Researcher: How does the starting nanobody sit on its target, UDP-N-acetylmuramate--L-alanine ligase from Candidatus Oscillibacter excrementigallinarum?

Target sequence: MAKELPYKRVVLAFQPHTYSRTAKLFDRFVEELKLADAAIVAEIYAARETNTIGISSGDLCKKVPGSVYCSNLEQVTDRLRAIAQPGDLVLTVGAGDIYRAGEALLKE

Starting binder: QVQLVESGGGLVQAGGSLRLSCTASGRTSSIIMVAWFRQAPGKERDRVSAILILMGGTWYHDSVKGRFTISRDNAKNTVYLQMNSLKPEDTAVYYCAAKEKGRGISEEDFDYWGQGTQVTVSS

Predicted complex (target, then binder):
């Protein structure tokens, strides 16, 4: 362990769940996203909600310099493949599809 | 400020299980991440696992993946590390640590540390 290469950076891929929860927790999500060296934020998973608030994951990205907005999970996968490097600590939070993107990177 | 107290360590046979707890007190609302570190005698302190308090995202070192599970109970201000299928090489003092903000998950990136709890796995 002491002789292993250190992690280069933290990569975080996040899909918020529901518009109302994202609005309520907005500032706290921003602070957690800022932990990452690279943050990829997928569009809010609506579940059964209608977006009467008018909020999007783009709003989160505006508050997190260097973050990347993705409109769907396929774009998240493509972005992770484009930026991931050996030794990156990859954190994925969201539905199973975003988790699979993180698993694919672990095999590289 | 934040104080962290670990508990749940002990002596267990290889293949056994232990559940560590890290209870936080003080101004805990500012904490964004809690991590477990461990240090075996004569070795540097290693990262074991981490959890994002709000988002719930988790990370595990490869040596414990599939055997250890980190979780949180925000109502109790407690983070747990469930350790299953323990091996002699898991023997160490385990520390919980918390951070308020900033990048990175190295030792120096964590603001608050517990006193540690001993885990000993006999063959």
């Amino acid at each position: 362990m002491a002789k292993e290469l250190p992690y280069k950076r933290v990569v975080l891929a996040f899909q918020p769940h529901t518009y109302s929860r994202t609005a309520k927790l907005f500032d706290r999500f921003v602070e957690e996203l800022k932990l990452a060296d690279a943050a990829i934020v997928a569009e809010i998973y609506a579940a059964r909600e209608t977006n009467t608030i008018g909020i999007s994951s783009g709003d989160l990205c505006k508050k997190v310099p260097g973050s990347v907005y993705c409109s769907n999970l396929e774009q998240v996968t493509d972005r992770l493949r484009a930026i991931a490097q050996p030794g990156d600590l990859v954190l994925t939070v969201g539905a199973g599809d975003i988790y699979r993107a993180g698993e694919a990177l672990l095999k590289e | 400020q934040v104080q962290l107290v670990e508990s749940g360590g002990g002596l267990v046979q290889a293949g056994g299980s232990l559940r560590l707890s890290c209870t936080a007190s003080g101004r805990t609302s500012s904490i964004i991440m809690v991590a477990w570190f461990r240090q075996a005698p004569g070795k540097e302190r290693d990262r074991v696992s981490a959890i994002l308090i709000l988002m719930g995202g988790t990370w595990y070192h490869d040596s414990v993946k599939g055997r250890f599970t980190i979780s949180r109970d925000n109502a109790k201000n407690t983070v747990y590390l469930q350790m299953n299928s323990l091996k002699p090489e898991d023997t160490a003092v385990y520390y919980c640590a918390a951070k308020e903000k900033g990048r990175g998950i190295s030792e120096e990136d964590f603001d608050y540390w517990g006193q540690g709890t001993q885990v000993t796995v006999s063959s």

Modeller: All structures and binding effects here are computed, not measured. Numbering is sequential along each chain, without an antibody scheme.

The binder's CDR2 loop puts M55 among target L12, F14, F29, E32, L33 and V93, while L54 lies against target L25, R28, F29 and E32. Binder W59 covers target strand residues L89 and L91. In CDR1, I32 and M33 meet target L35. In CDR3, R103 forms a salt bridge with target D37, and I105 rests on target V10 and L89.

Researcher: What happens with I32→F in CDR1 and M55→L in CDR2?

Modeller: Computed binding goes down sharply, so the start stays. I32 touches target E32 and L35, and M55 fills a largely hydrophobic pocket, but the variant has no reliable placement. A bulky ring or a branched leucine may fit poorly; either could be responsible.

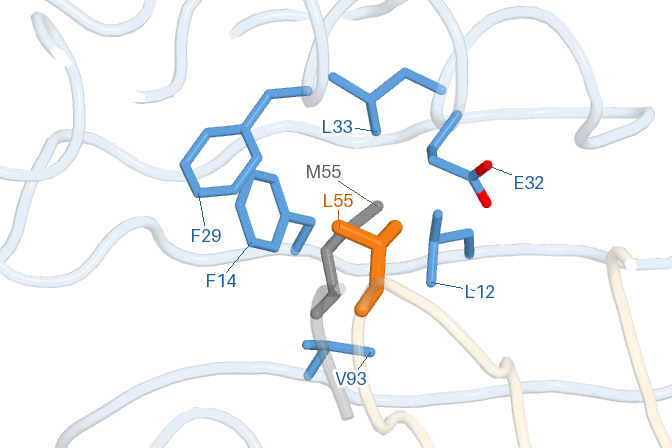
M55→L beside target L12, F14, F29 and V93, with the old side chain gray, the new one orange and target residues blue. These views use one predicted model apiece and draw its polar contacts as dashes; the text goes by what most predictions agree on, which may be fewer bonds.

Researcher: And S106→R with E108→S, both in CDR3?

Modeller: The modelled interaction gets stronger, and both swaps carry forward. Neither original residue has a lasting contact. R106 now lies against target Y7 and makes a backbone hydrogen bond with it, while S108 stays free. Binder G104 and I105 gain contacts with target L35, though M55 loses target L12. The loop seems better seated, but the credit belongs to the pair.

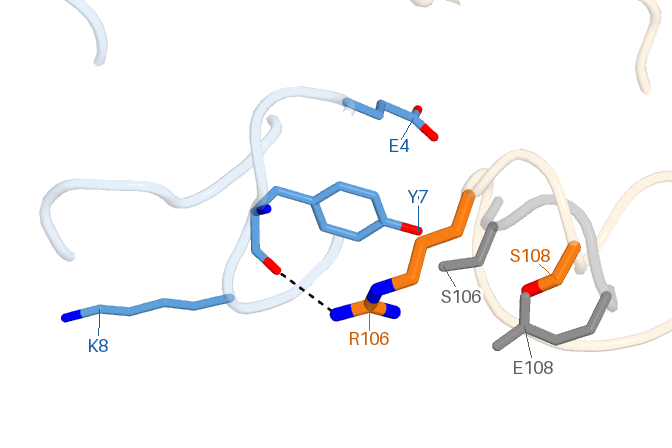
S106→R and E108→S near target E4, Y7 and K8.

Researcher: What about L54→R in CDR2 with K101→H in CDR3?

Modeller: This design scores about level with the best design so far and is not kept. R54 trades packing against target L25 for a backbone hydrogen bond with target R21, and brings its positive charge near target R28. H101 gives up the lysine's contact with target E31, while binder F37 and R47 reach target L5. Gains and losses plausibly cancel.

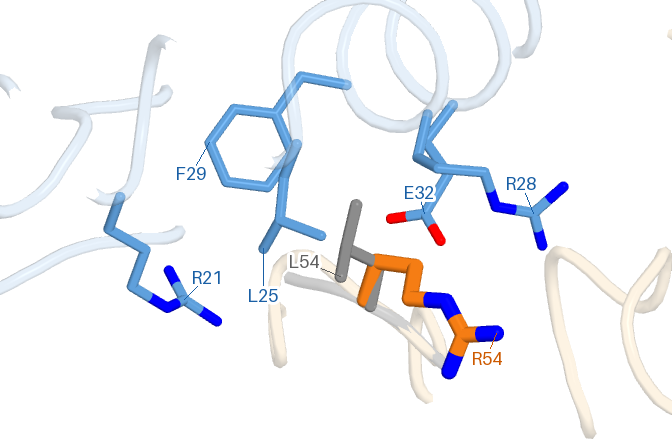
L54→R among target R21, L25, R28, F29 and E32.

Researcher: How do I53→V in CDR2 and G102→L in CDR3 fare?

Modeller: They bring a large predicted loss and are dropped. I53 only grazes target E32, as G102 does target L35, and the variant cannot be placed with confidence. Glycine may allow a turn or close approach that leucine cannot, though the contacts do not establish that.

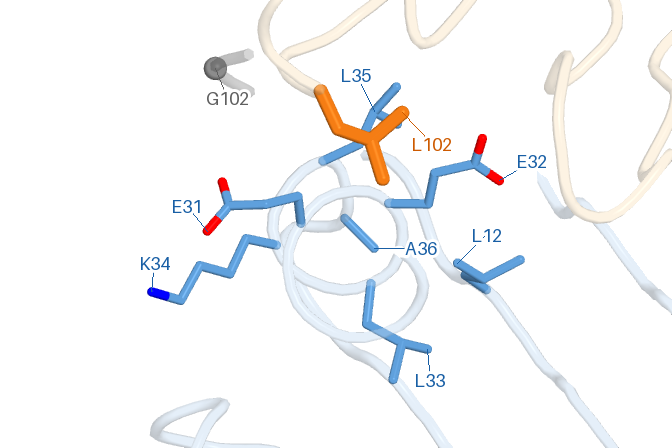
G102→L laid onto the earlier pose, near target E32, K34 and L35.

Researcher: What of R103→K and E107→R in CDR3?

Modeller: The pair is predicted to weaken binding greatly, so neither is adopted. Beforehand, R103 pairs with target D37, and E107 makes a backbone hydrogen bond with target E4 despite their like charges. Arginine might seem a natural partner for that glutamate, yet no dependable pose emerges. Simple charge matching does not explain this.

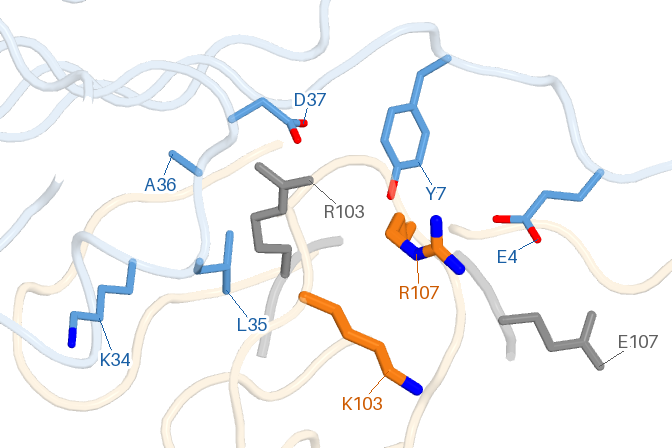
R103→K and E107→R overlaid on the earlier pose, with target E4, Y7 and D37.

Researcher: Suppose G57→L in CDR2 accompanies G102→L?

Modeller: That scores far below the best design so far. G57 brushes target V93 and G102 brushes target L35; where the leucines would sit is uncertain. Both swaps add bulk and restrict the backbone, which could disturb either loop.

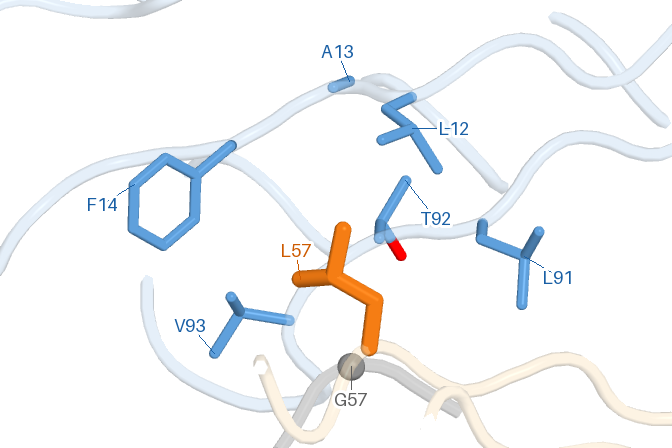
G57→L beside target L12, L91, T92 and V93.

Researcher: And G102→I together with R106→Y?

Modeller: The modelled interaction gets much weaker, and the design is set aside without a trustworthy pose. Isoleucine may crowd the spot beside target L35, while tyrosine replaces the flexible, charged arginine lying against target Y7. Their effects cannot be separated.

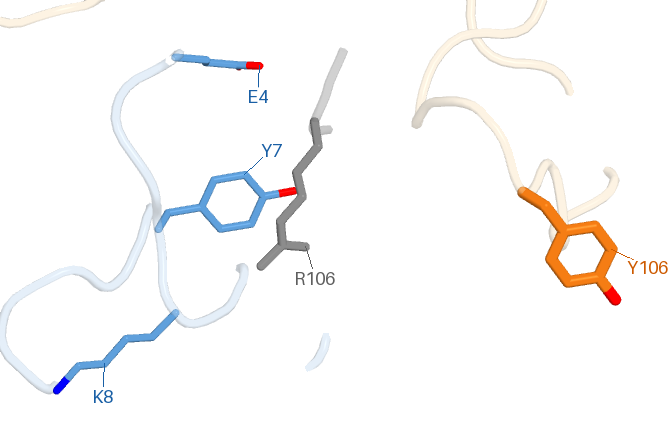
R106→Y placed on the earlier pose, near target E4, Y7 and K8.

Researcher: What do G104→D and E107→D do in CDR3?

Modeller: Computed binding goes down, so both are discarded. G104's backbone hydrogen bond with target L35 disappears, as does E107's with target E4, and neither aspartate finds a stable partner. The binder shifts: its T58 gains a backbone bond with target T92, but its I32 and M33 leave target L35. The new contacts apparently fail to repay the old.

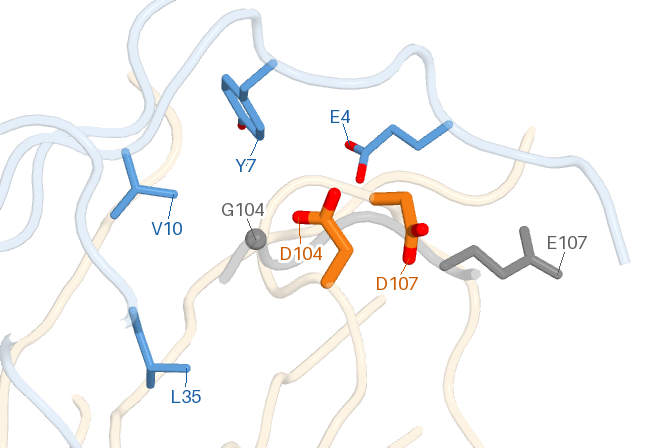
G104→D and E107→D with target E4, Y7, V10 and L35.

Researcher: How about T58→K in CDR2 with G102→L?

Modeller: It is a large predicted loss, leaving the best design so far unchanged. T58 only skims target L91, and the new contacts cannot be assigned. Every design replacing G102, beside target L35, fares badly, which suggests glycine matters there, although it is never swapped alone.

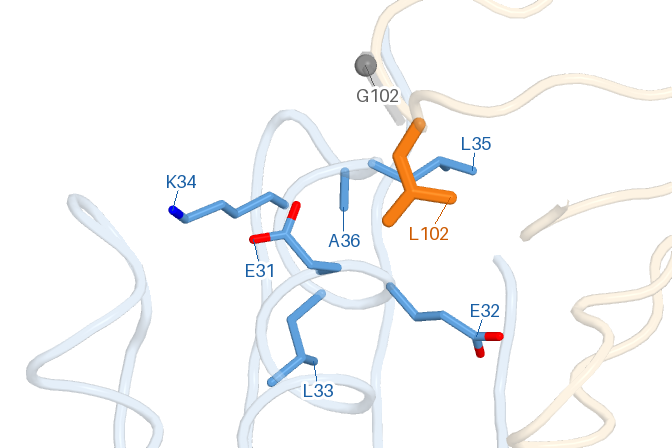
G102→L superimposed on the earlier pose, beside target E31 through A36.

Researcher: What comes of I105→L and R106→N in CDR3?

Modeller: Computed binding goes down steeply, and the pair is rejected. In the best design so far, I105 touches target Y7, V10, L35 and L89; leucine keeps only V10 and L89. N106 still touches target Y7, but both positions lose their backbone hydrogen bonds with it. That probably loosens the loop's hold.

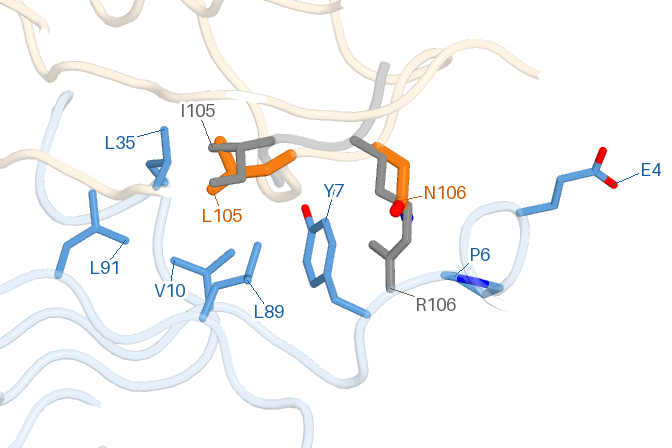
I105→L and R106→N near target Y7, V10, L35 and L89.

Researcher: And I32→V paired with R106→Y?

Modeller: This design scores far below the best design so far, with no convincing placement. Valine shortens the side chain reaching target E32 and L35, and a rigid tyrosine may not reproduce arginine's fit against target Y7. Either could contribute.

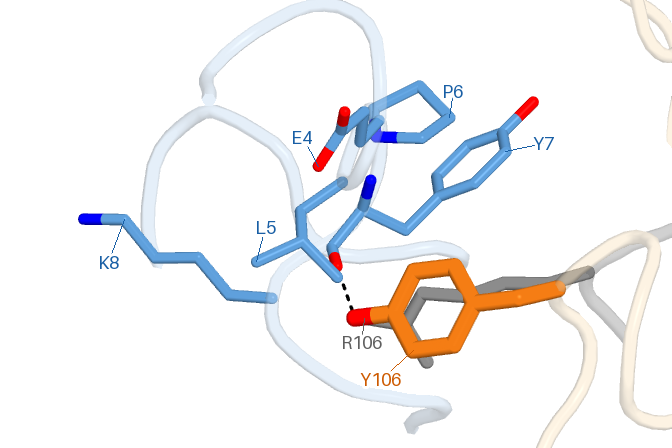
R106→Y alongside target E4 through K8.

Researcher: What about G57→M in CDR2 and D109→E in CDR3?

Modeller: They are predicted to weaken binding severely and are not retained. G57 and D109 make only glancing contact with target V93 and Y7, respectively, and the variant's pose is unresolved. Both large replacements for G57 accompany losses, so space may be tight, but neither is tested alone.

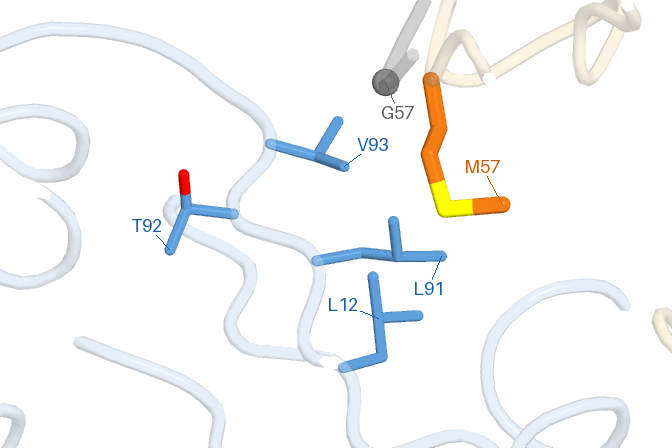
G57→M near target L12, L91, T92 and V93.

Researcher: How does R103→K do with E107→V?

Modeller: It gives a predicted gain and becomes the best design so far. K103 exchanges the salt bridge to target D37 for hydrogen bonds to the backbone of target K34 and A36. V107 keeps the backbone bond with target E4 without the charge repulsion. Binder F37 and R47 gain target L5, though G104's bond with target L35 is among the contacts lost.

The earlier design with R103→K and E107→R differs only at 107, so the predictions clearly prefer valine to arginine there. Removing the negative charge cannot be the whole explanation; a compact, neutral side chain may fit better.

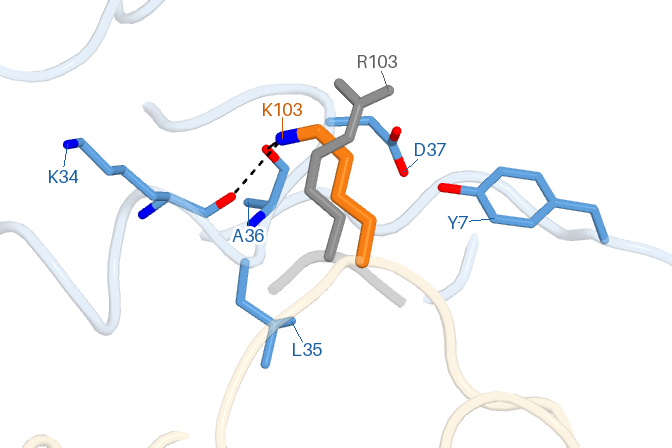
R103→K beside target K34, L35, A36 and D37.

Researcher: What follows from L54→S and I105→L?

Modeller: Computed binding goes up, and both swaps are kept. Like leucine, S54 touches target F29 and has a backbone bond with target E32. It adds hydrogen bonds to target R28 and E32, plus a backbone bond with target R21, so a small polar residue seems to suit this charged patch. Binder M55 also regains target L12.

L105 keeps target L89 but loses V10. The contacts point toward serine as the helpful swap, without isolating it.

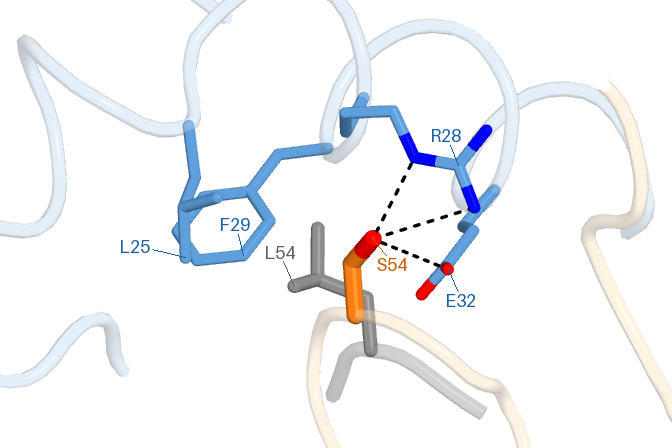
L54→S among target L25, R28, F29 and E32.

Researcher: And M55→L with K99→R in CDR3?

Modeller: The modelled interaction gets weaker, so M55 and K99 stay. L55 retains much of the pocket but loses target L12 and V93, whereas R99 touches target L35 just as lysine does. Methionine's longer, unbranched chain probably reaches further across the pocket, consistent with the earlier loss involving M55→L.

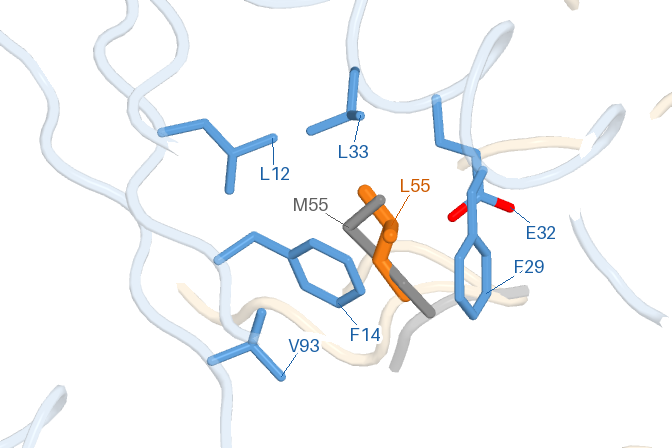
M55→L surrounded by target L12, F14, F29, L33 and V93.

Researcher: What do I32→L and L105→W bring?

Modeller: Computed binding is essentially unchanged, and the best design so far stands. L32 adds target E31 to E32 and L35, and W105 spreads from target L89 onto V10 and L91. However, binder M33 and K99 lose target L35. Extra packing in one place may cost it in another.

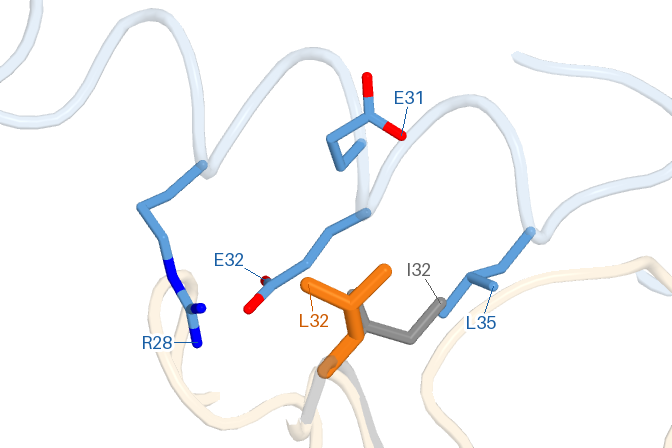
I32→L beside target R28, E31, E32 and L35.

Researcher: Which design is best overall?

Modeller: The one carrying L54→S, R103→K, I105→L, S106→R, E107→V and E108→S. It scores far above the start, and its interface is predicted with confidence.

Its sequence: QVQLVESGGGLVQAGGSLRLSCTASGRTSSIIMVAWFRQAPGKERDRVSAILISMGGTWYHDSVKGRFTISRDNAKNTVYLQMNSLKPEDTAVYYCAAKEKGKGLRVSDFDYWGQGTQVTVSS

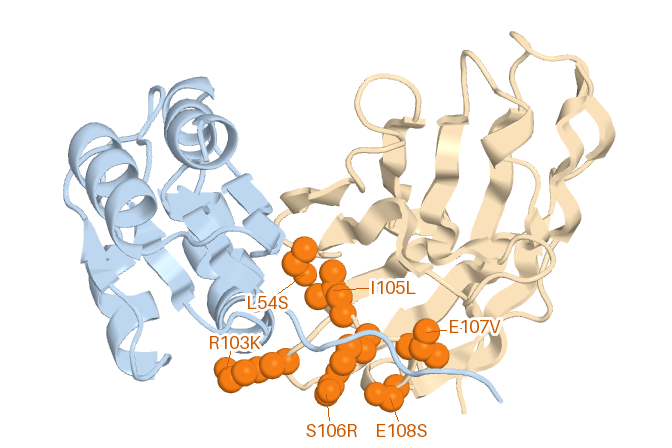
The whole final complex, with the target pale blue, the binder pale orange and side chains that differ from the start as orange spheres.

Researcher: So what does this target want from a binder?

Modeller: The predictions favor a hydrophobic centre with hydrogen bonds around it. Flexible methionine at binder 55 spans the pocket between target F29, L12 and V93. Nonpolar I32 and M33 on the binder cover target L35, while L52, W59 and a hydrophobic residue at 105 cover the target's strands.

At the edges, they favor a small polar serine at binder 54, facing target R28 and E32, and lysine at 103, reaching the backbone of target K34 and A36. Binder R106 lies along target E4 through Y7, with neutral V107 and S108 hydrogen bonding to target E4.

They disfavor designs with bulk at binder glycines 57 and 102, aspartates at 104 and 107, leucine at 55, phenylalanine or valine at 32, tyrosine or asparagine at 106, or arginine at 107. Because the swaps come in pairs, most of these preferences remain inferences; valine over arginine at 107 has the most direct support.